# Mutations in a minibinder against an archaeal thioredoxin

The target is a thioredoxin from Archaea.

Target sequence: MNLKQLLIVHKEKFRRKYINALAKANSLTPEQVHAEYKDTVEEYIQDKYMPVEQLTDRIIKTGRPVLLNIRRDRLRDDKCKLCEGNQPNIDEIAKKYQDRIEVIEVAEDRHEGGALYHIIFHEEAEEKKLPLVAVINKGSILKFWAGKTVEPAVIEMYIKKILS

Starting binder sequence: GKLSTEGMTPEEVDKLIAKVNKILAALLEKLAKSGKYTNDQIEIMALIRLVDLMKKYGMTKKVKRQAIREFMDLAHDFFEELAYQ

Structure prediction before any mutation:
Amino acid sequence: MNLKQLLIVHKEKFRRKYINALAKANSLTPEQVHAEYKDTVEEYIQDKYMPVEQLTDRIIKTGRPVLLNIRRDRLRDDKCKLCEGNQPNIDEIAKKYQDRIEVIEVAEDRHEGGALYHIIFHEEAEEKKLPLVAVINKGSILKFWAGKTVEPAVIEMYIKKILS
Amino acid sequence: GKLSTEGMTPEEVDKLIAKVNKILAALLEKLAKSGKYTNDQIEIMALIRLVDLMKKYGMTKKVKRQAIREFMDLAHDFFEELAYQ
């Protein structure tokens, strides 16, 4: 499961929905939407996806295994119990592997965090299933978990596959 | 007689965009309360209204860019608030 491909698919789906909705709302063909609205559509798409594209590029360019932790912002008053319960597991792995992996934490309510969550986790649930934890190598997601704690040994099983 | 943002002061532009954002916020809320649409559908429907308003007011390229950036923040904040209700 390739992160860049998931992002491209998510972006193309949104673009198609936008173009189709414009065509319907204005009684236009897709060709006419392209002729009249192309710059408007592309400017919005660029702005909408730039934060998550930058984060994805960072993940891909690291050259090391990435442990991604999408969680509720630590500074919020409304704590995510599963995020708090899982944080020691993430911290244990970070301490053990140090510079052999890159740990990337992102708040789920930031533009890039929310977008990345939905790019990886396609379930149409009424609420986000936090934390979302993923082991990623060169943009390929080996495994992810959502809405639960994950024992360090389980996470480590996937990290060792990359490092061996 | 067509409307235009050409020659507007920054203050006049800010007031216009605030007026547009109030319309869009009300639309986001109406669509969400209907229970009929996904968040993407709600965002896109409001964005189509924004495009129509940009035409109505003859927005210049610079003013369109500002209106779009402010809408993106408005929509993001709206959907994050909705998820925690």

All structures here are computed rather than measured, so every effect on binding is a prediction.

## F71R

Replacing F71 in the binder's third helix with arginine makes predicted affinity fall sharply. The phenylalanine rests against target Y44, whereas the arginine hardly reaches it, and binder D40 also loses contact with target F14. A flexible, charged side chain is probably a poor substitute for a ring beside this tyrosine. The starting design remains the parent sequence.

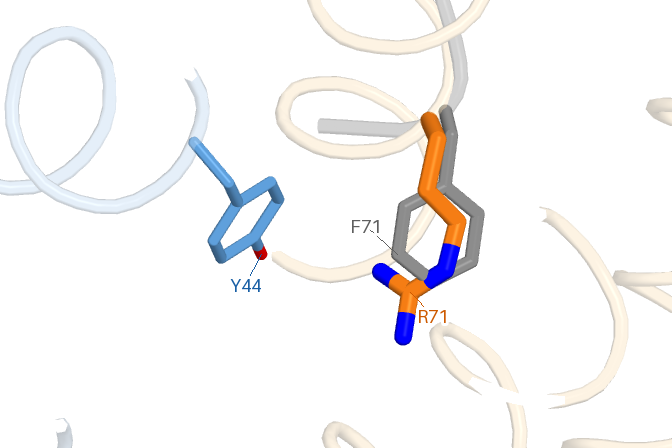
F71R beside target Y44, with the old side chain in gray, the new one in orange and the target in blue. Each close-up shows one of several predicted models, with close polar atoms joined by dashes; the text counts only contacts that most of the models share.

## D40E

With D40E in the binder's second helix, computed binding goes up. Both acids lie against target F14 and form a salt bridge with target K17, so the contacts alone do not explain the gain. The extra methylene may let glutamate reach the same partners more comfortably. This mutant becomes the parent sequence.

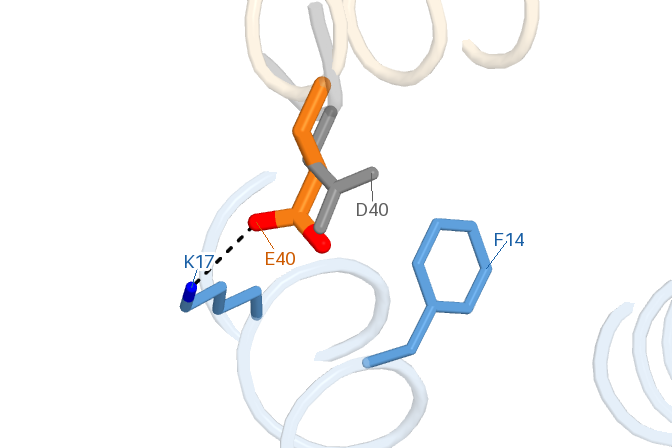
D40E with target F14 and K17.

## F71L and H76F

The mutant combining F71L and H76F, both in helix 3, greatly underperforms the parent sequence in silico. Leucine only grazes target Y44. Phenylalanine at binder position 76 sits against target D109, R110 and H111, but cannot make histidine's hydrogen bond to the D109 backbone. Either loss could be responsible, and new contacts from binder L47 to target F14 and binder M72 to target H111 do not compensate.

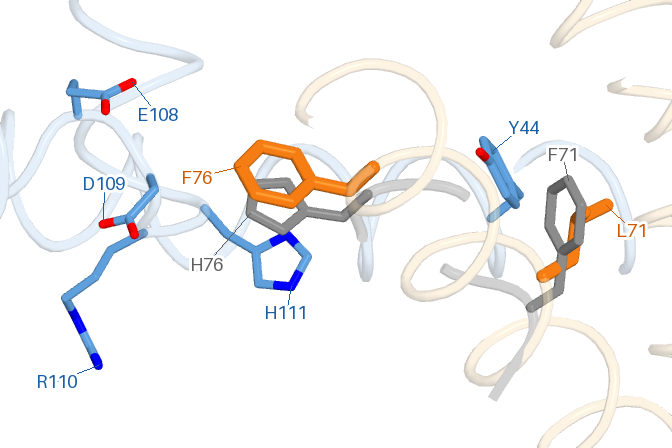
F71L and H76F with target Y44, E108, D109, R110 and H111.

## E40N and F71A

Predicted affinity falls when E40N is paired with F71A. The neutral asparagine gives up the salt bridge to target K17 and the contact with target F14, while alanine is too short to cover target Y44. Binder H76 also loses its contact with target R110. Both mutations remove interactions, so their costs cannot be separated, although losing the ring at position 71 again accompanies a decline.

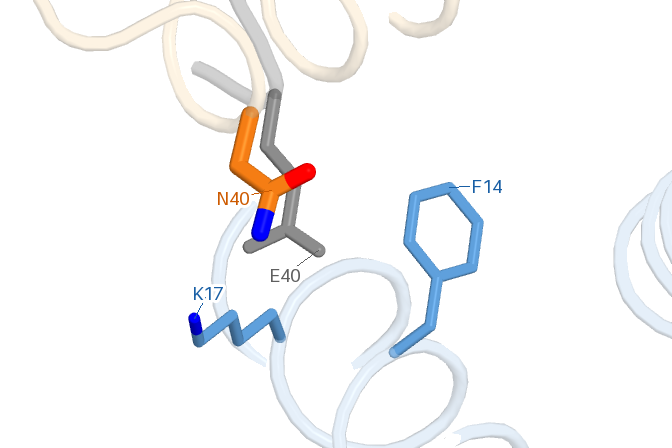
E40N with target F14 and K17.

## E40H and H76F

Together, E40H and H76F send computed binding down steeply. The binder adopts a different pose, in which its H40 lies against target H10 and F14 with no salt bridge to K17. Binder F76 meets target Y44 and D47 instead of the stretch from D109 to H111. The lost polar interactions may have helped to orient the binder, but neither mutation is tested alone.

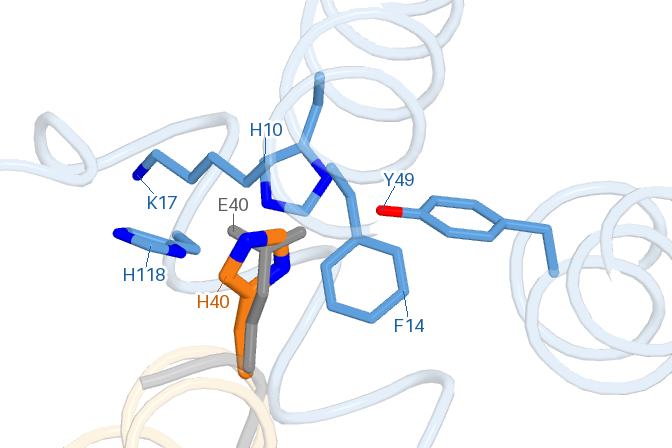
E40H, with the old binder laid onto the new pose, near target H10, F14, K17, Y49 and H118.

## L28M and M72L

The mutant carrying L28M and M72L outperforms the parent sequence in silico. Binder position 28, in helix 1, has no persistent target contact with either side chain. In helix 3, leucine touches target Y44, D47 and K48 just as methionine does. The contacts thus leave the gain unexplained, though a less flexible residue at 72 or altered packing within the binder could contribute. Both mutations are carried forward.

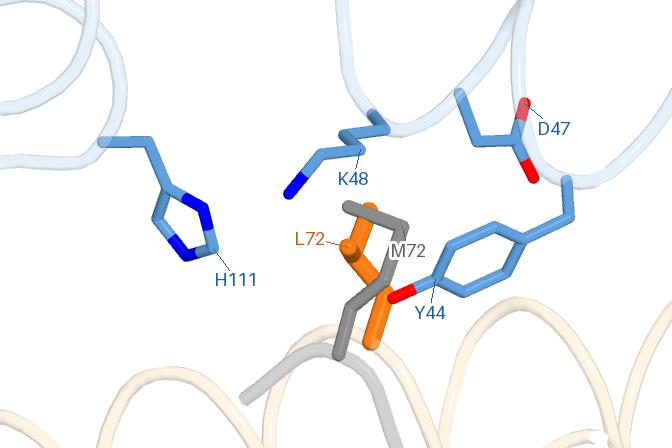
M72L with target Y44, D47, K48 and H111.

## L72A

Shortening the binder's L72 to alanine leaves predicted affinity about the same. Alanine still touches target Y44 but no longer reaches D47 or K48, while binder R69 gains a contact with target D47. That contact may offset the loss, or bulk at position 72 may simply matter little. The parent sequence keeps leucine.

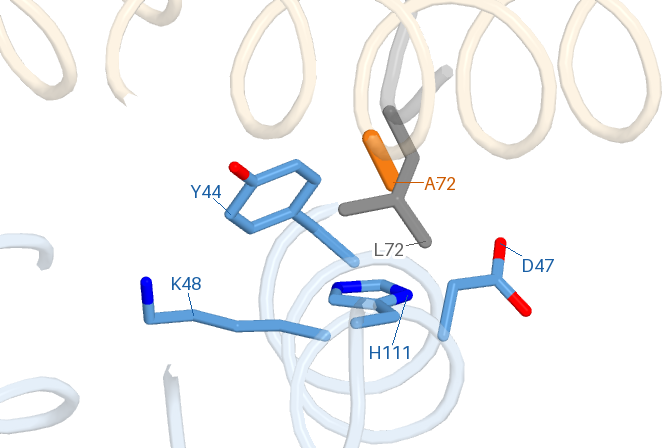
L72A with target Y44, D47, K48 and H111.

## L72D and Y84T

Computed binding goes down with L72D and Y84T in helix 3. The aspartate stays against target Y44 and D47 but loses K48, and its charge may be unwelcome beside another acid. Binder Y84 lies against target R72, R76 and E108 and hydrogen-bonds to E108, whereas the much shorter threonine merely brushes R76. Either change could account for the decline.

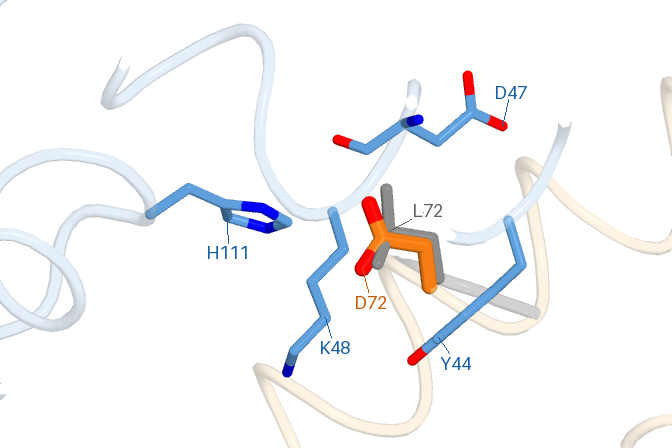
L72D with target Y44, D47, K48 and H111.

## I48V and E80V

When I48V in helix 2 is combined with E80V in helix 3, predicted affinity rises. Binder V48 keeps target A21 and L22 but no longer reaches A25. Binder V80 still touches target D109, giving up a salt bridge to target K128 while removing a negative charge near target E108. Relief of that repulsion is a plausible benefit, as are new contacts from binder L47 to target F14 and binder H76 to target D109. Neither mutation can be credited alone, and both enter the parent sequence.

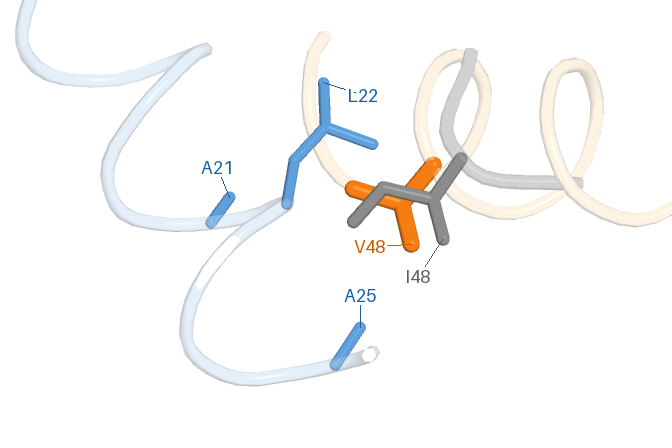
I48V with target A21, L22 and A25.

## L47W and D73S

The L47W and D73S mutant underperforms in silico. Tryptophan in helix 2 keeps target Y18 and Y44 and adds L22 and V41, but loses F14. Binder E43, I44 and K55 each lose a contact too, suggesting that the large ring disturbs how the helix sits. In helix 3, serine drops the hydrogen bond from binder D73 to target H111, which offers a second explanation.

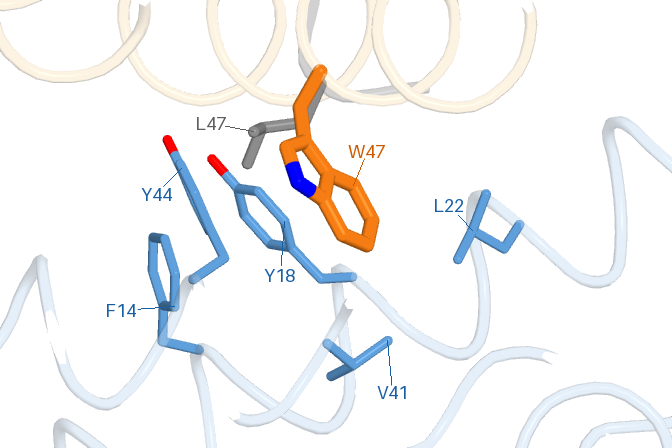
L47W with target F14, Y18, L22, V41 and Y44.

## V48S and K55R

Introducing V48S and K55R into helix 2 makes predicted affinity fall. Where valine fits against target A21 and L22, the small, polar serine only skims this nonpolar patch. Arginine preserves lysine's hydrogen bond to target Y37 but not its packing against that residue, and binder L47 loses target F14. Looser nonpolar contact at either mutated site is a likely cause.

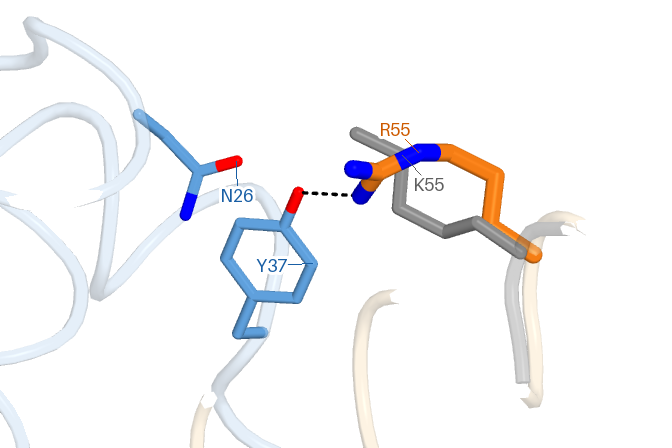
K55R with target N26 and Y37.

## E43F and K55L

With E43F and K55L in helix 2, computed binding goes far down. The mutant cannot be placed reliably on the target, so its contacts are unknown. In the parent sequence, binder E43 touches target F14, hydrogen-bonds to Y44 and forms a salt bridge with K48, while binder K55 hydrogen-bonds to target Y37. Neither hydrophobic replacement can supply these polar links, which may help fix the pose.

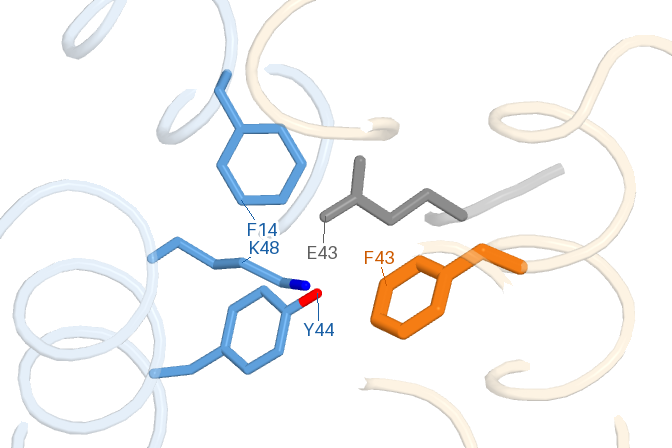
E43F with target F14, Y44 and K48.

## E40L

The single mutant E40L performs about as well as the parent sequence in silico. Leucine lies against target F14 and K17 without a salt bridge, and binder K55 and H76 each lose some packing. Given that glutamate outperforms aspartate here, reach and nonpolar surface may matter more than charge at this position. The parent sequence retains E40.

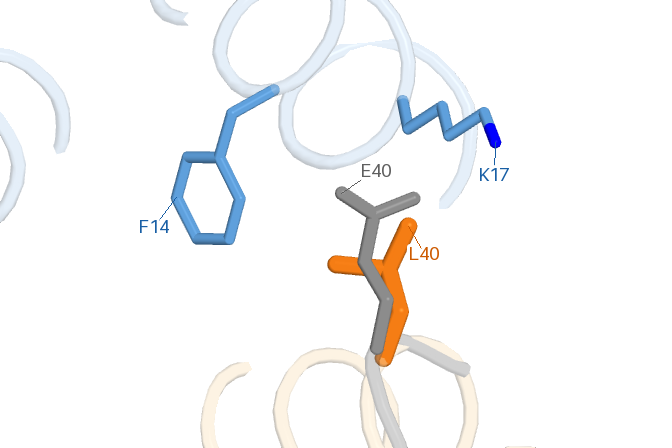
E40L with target F14 and K17.

## I44R

Predicted affinity falls steeply when the binder's I44, in helix 2, becomes arginine. Isoleucine nestles among target F14, K17 and Y18. Arginine trades F14 for target A21 and brings a positive charge close to K17, while binder E40 loses target F14 and binder K55 loses target Y37. Charge repulsion and disrupted packing probably act together.

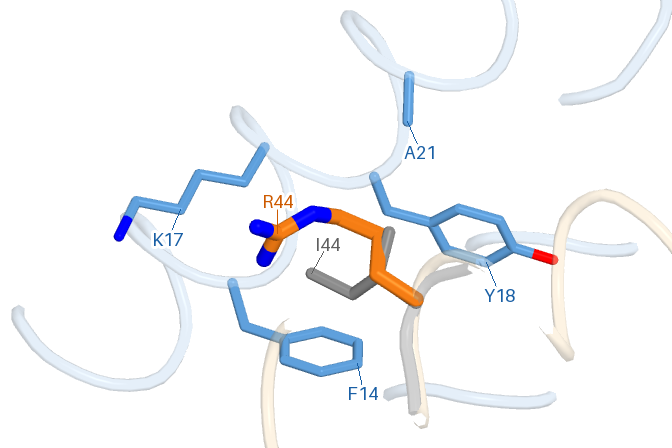
I44R with target F14, K17, Y18 and A21.

## E43D and K55M

The pairing of E43D with K55M underperforms the parent sequence in silico by a wide margin. Aspartate keeps the hydrogen bond to target Y44 and the salt bridge to target K48, but no longer touches target F14. Methionine loses the hydrogen bond to target Y37 and scarcely meets that residue. Preserving the charge at binder position 43 is therefore not enough in this pair, though the cost could lie at either site.

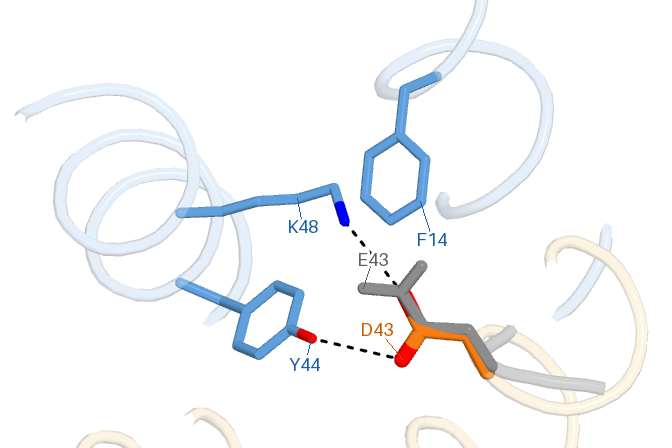
E43D with target F14, Y44 and K48.

## I44Q

Computed binding goes down with I44Q. Glutamine retains the contacts with target F14, K17 and Y18 and even adds a hydrogen bond to the Y18 backbone. No lost contact explains the result, but burying a polar amide between aromatic rings may cost more than that bond returns. The milder decline than with arginine fits a site that prefers a nonpolar residue and particularly disfavors positive charge.

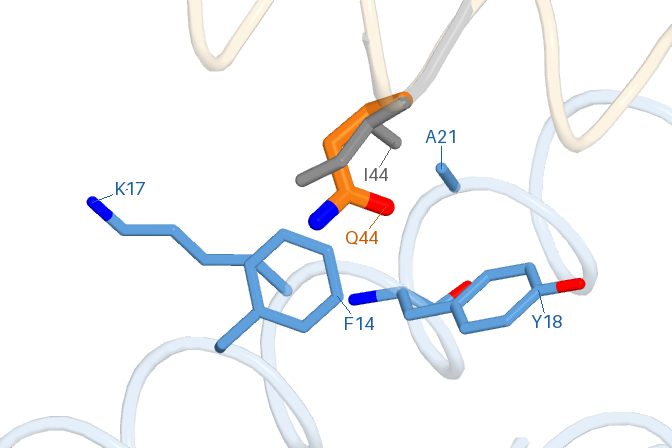
I44Q with target F14, K17, Y18 and A21.

## E43F and H76Q

For E43F combined with H76Q, predicted affinity falls greatly. No dependable bound arrangement emerges, so only the old contacts can guide interpretation. Phenylalanine cannot reproduce the polar bonds from binder E43 to target Y44 and K48, and it is unknown whether glutamine could replace histidine at the target's D109 backbone. Both mutants containing E43F lack a reliable pose, which casts suspicion on that mutation without isolating it.

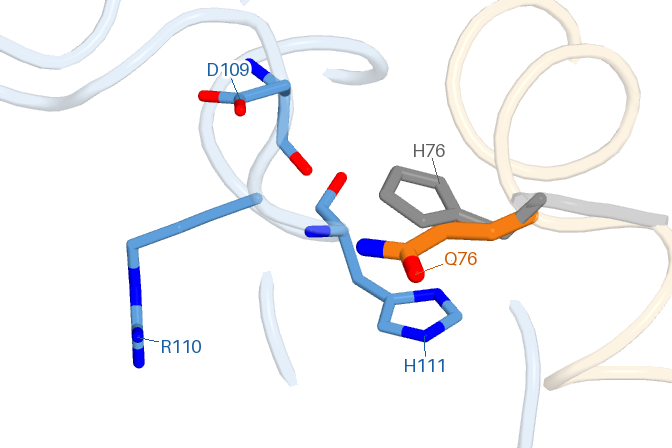
H76Q, with the mutant laid onto the earlier design's pose, near target D109, R110 and H111.

## Q41E and M45K

Computed binding is essentially unchanged by Q41E and M45K. Both positions lie in the binder's second helix, but neither makes lasting contact with the target before or after mutation. This probably explains why the new charges are tolerated. The mutations are not carried forward.

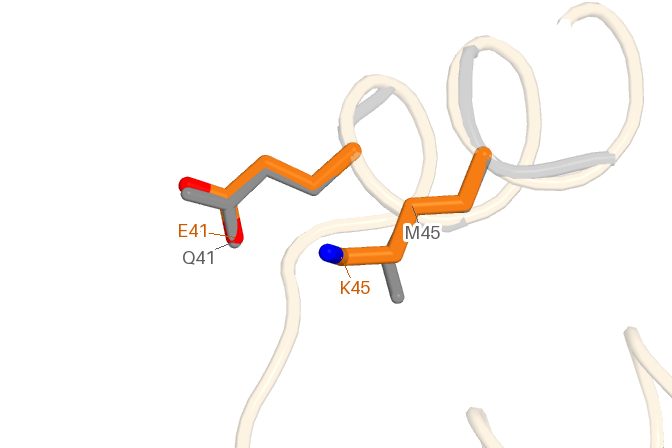
Q41E and M45K, with no target residue close enough to be drawn.

## The design carrying L28M, D40E, I48V, M72L and E80V

The best design in the series is the parent sequence established with I48V and E80V, which also carries D40E, L28M and M72L. It far outperforms the starting design in silico, and its interface is predicted with confidence.

Final binder sequence: GKLSTEGMTPEEVDKLIAKVNKILAALMEKLAKSGKYTNEQIEIMALVRLVDLMKKYGMTKKVKRQAIREFLDLAHDFFVELAYQ

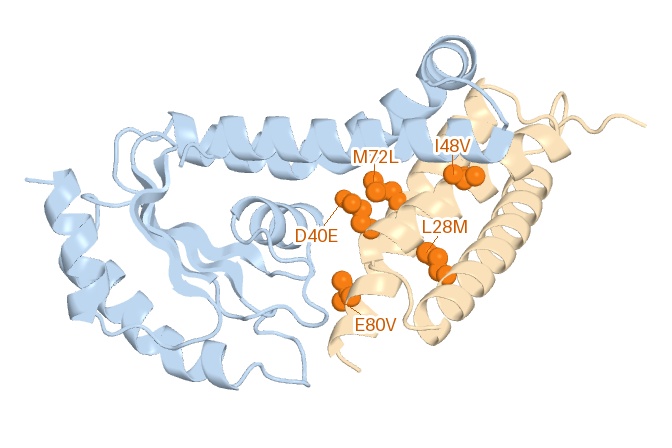
The whole final complex, with the target in pale blue, the binder in pale orange and side chains that differ from the start as orange spheres.

## What this target wants from a binder

Along binder helix 2, the predictions favor medium-sized nonpolar side chains at positions 44, 47 and 48, covering target F14, Y18, A21, L22 and Y44. The evidence is clearest for binder I44, where polar and positive replacements each lower predicted affinity on their own. Flanking this patch, the favored design uses binder E43 to engage target Y44 and K48, and binder K55 to engage target Y37, although their support comes from paired mutations. Binder position 40 does equally well with glutamate or leucine against target F14 and K17.

Along helix 3, the predictions favor the ring of binder F71 against target Y44, while position 72 accepts leucine or alanine. Paired mutations also support keeping hydrogen bonds from binder D73 to target H111, binder H76 to the target's D109 backbone, and binder Y84 to target E108, along with an uncharged valine at binder position 80.

The changes to avoid, on these predictions, are polar groups in the nonpolar patch, loss of the ring at binder position 71, and like charges near target K17 and possibly D47 or E108. More tentatively, they include great bulk at binder position 47 and hydrophobic replacements for the hydrogen-bonding side chains at binder positions 43, 55 and 76.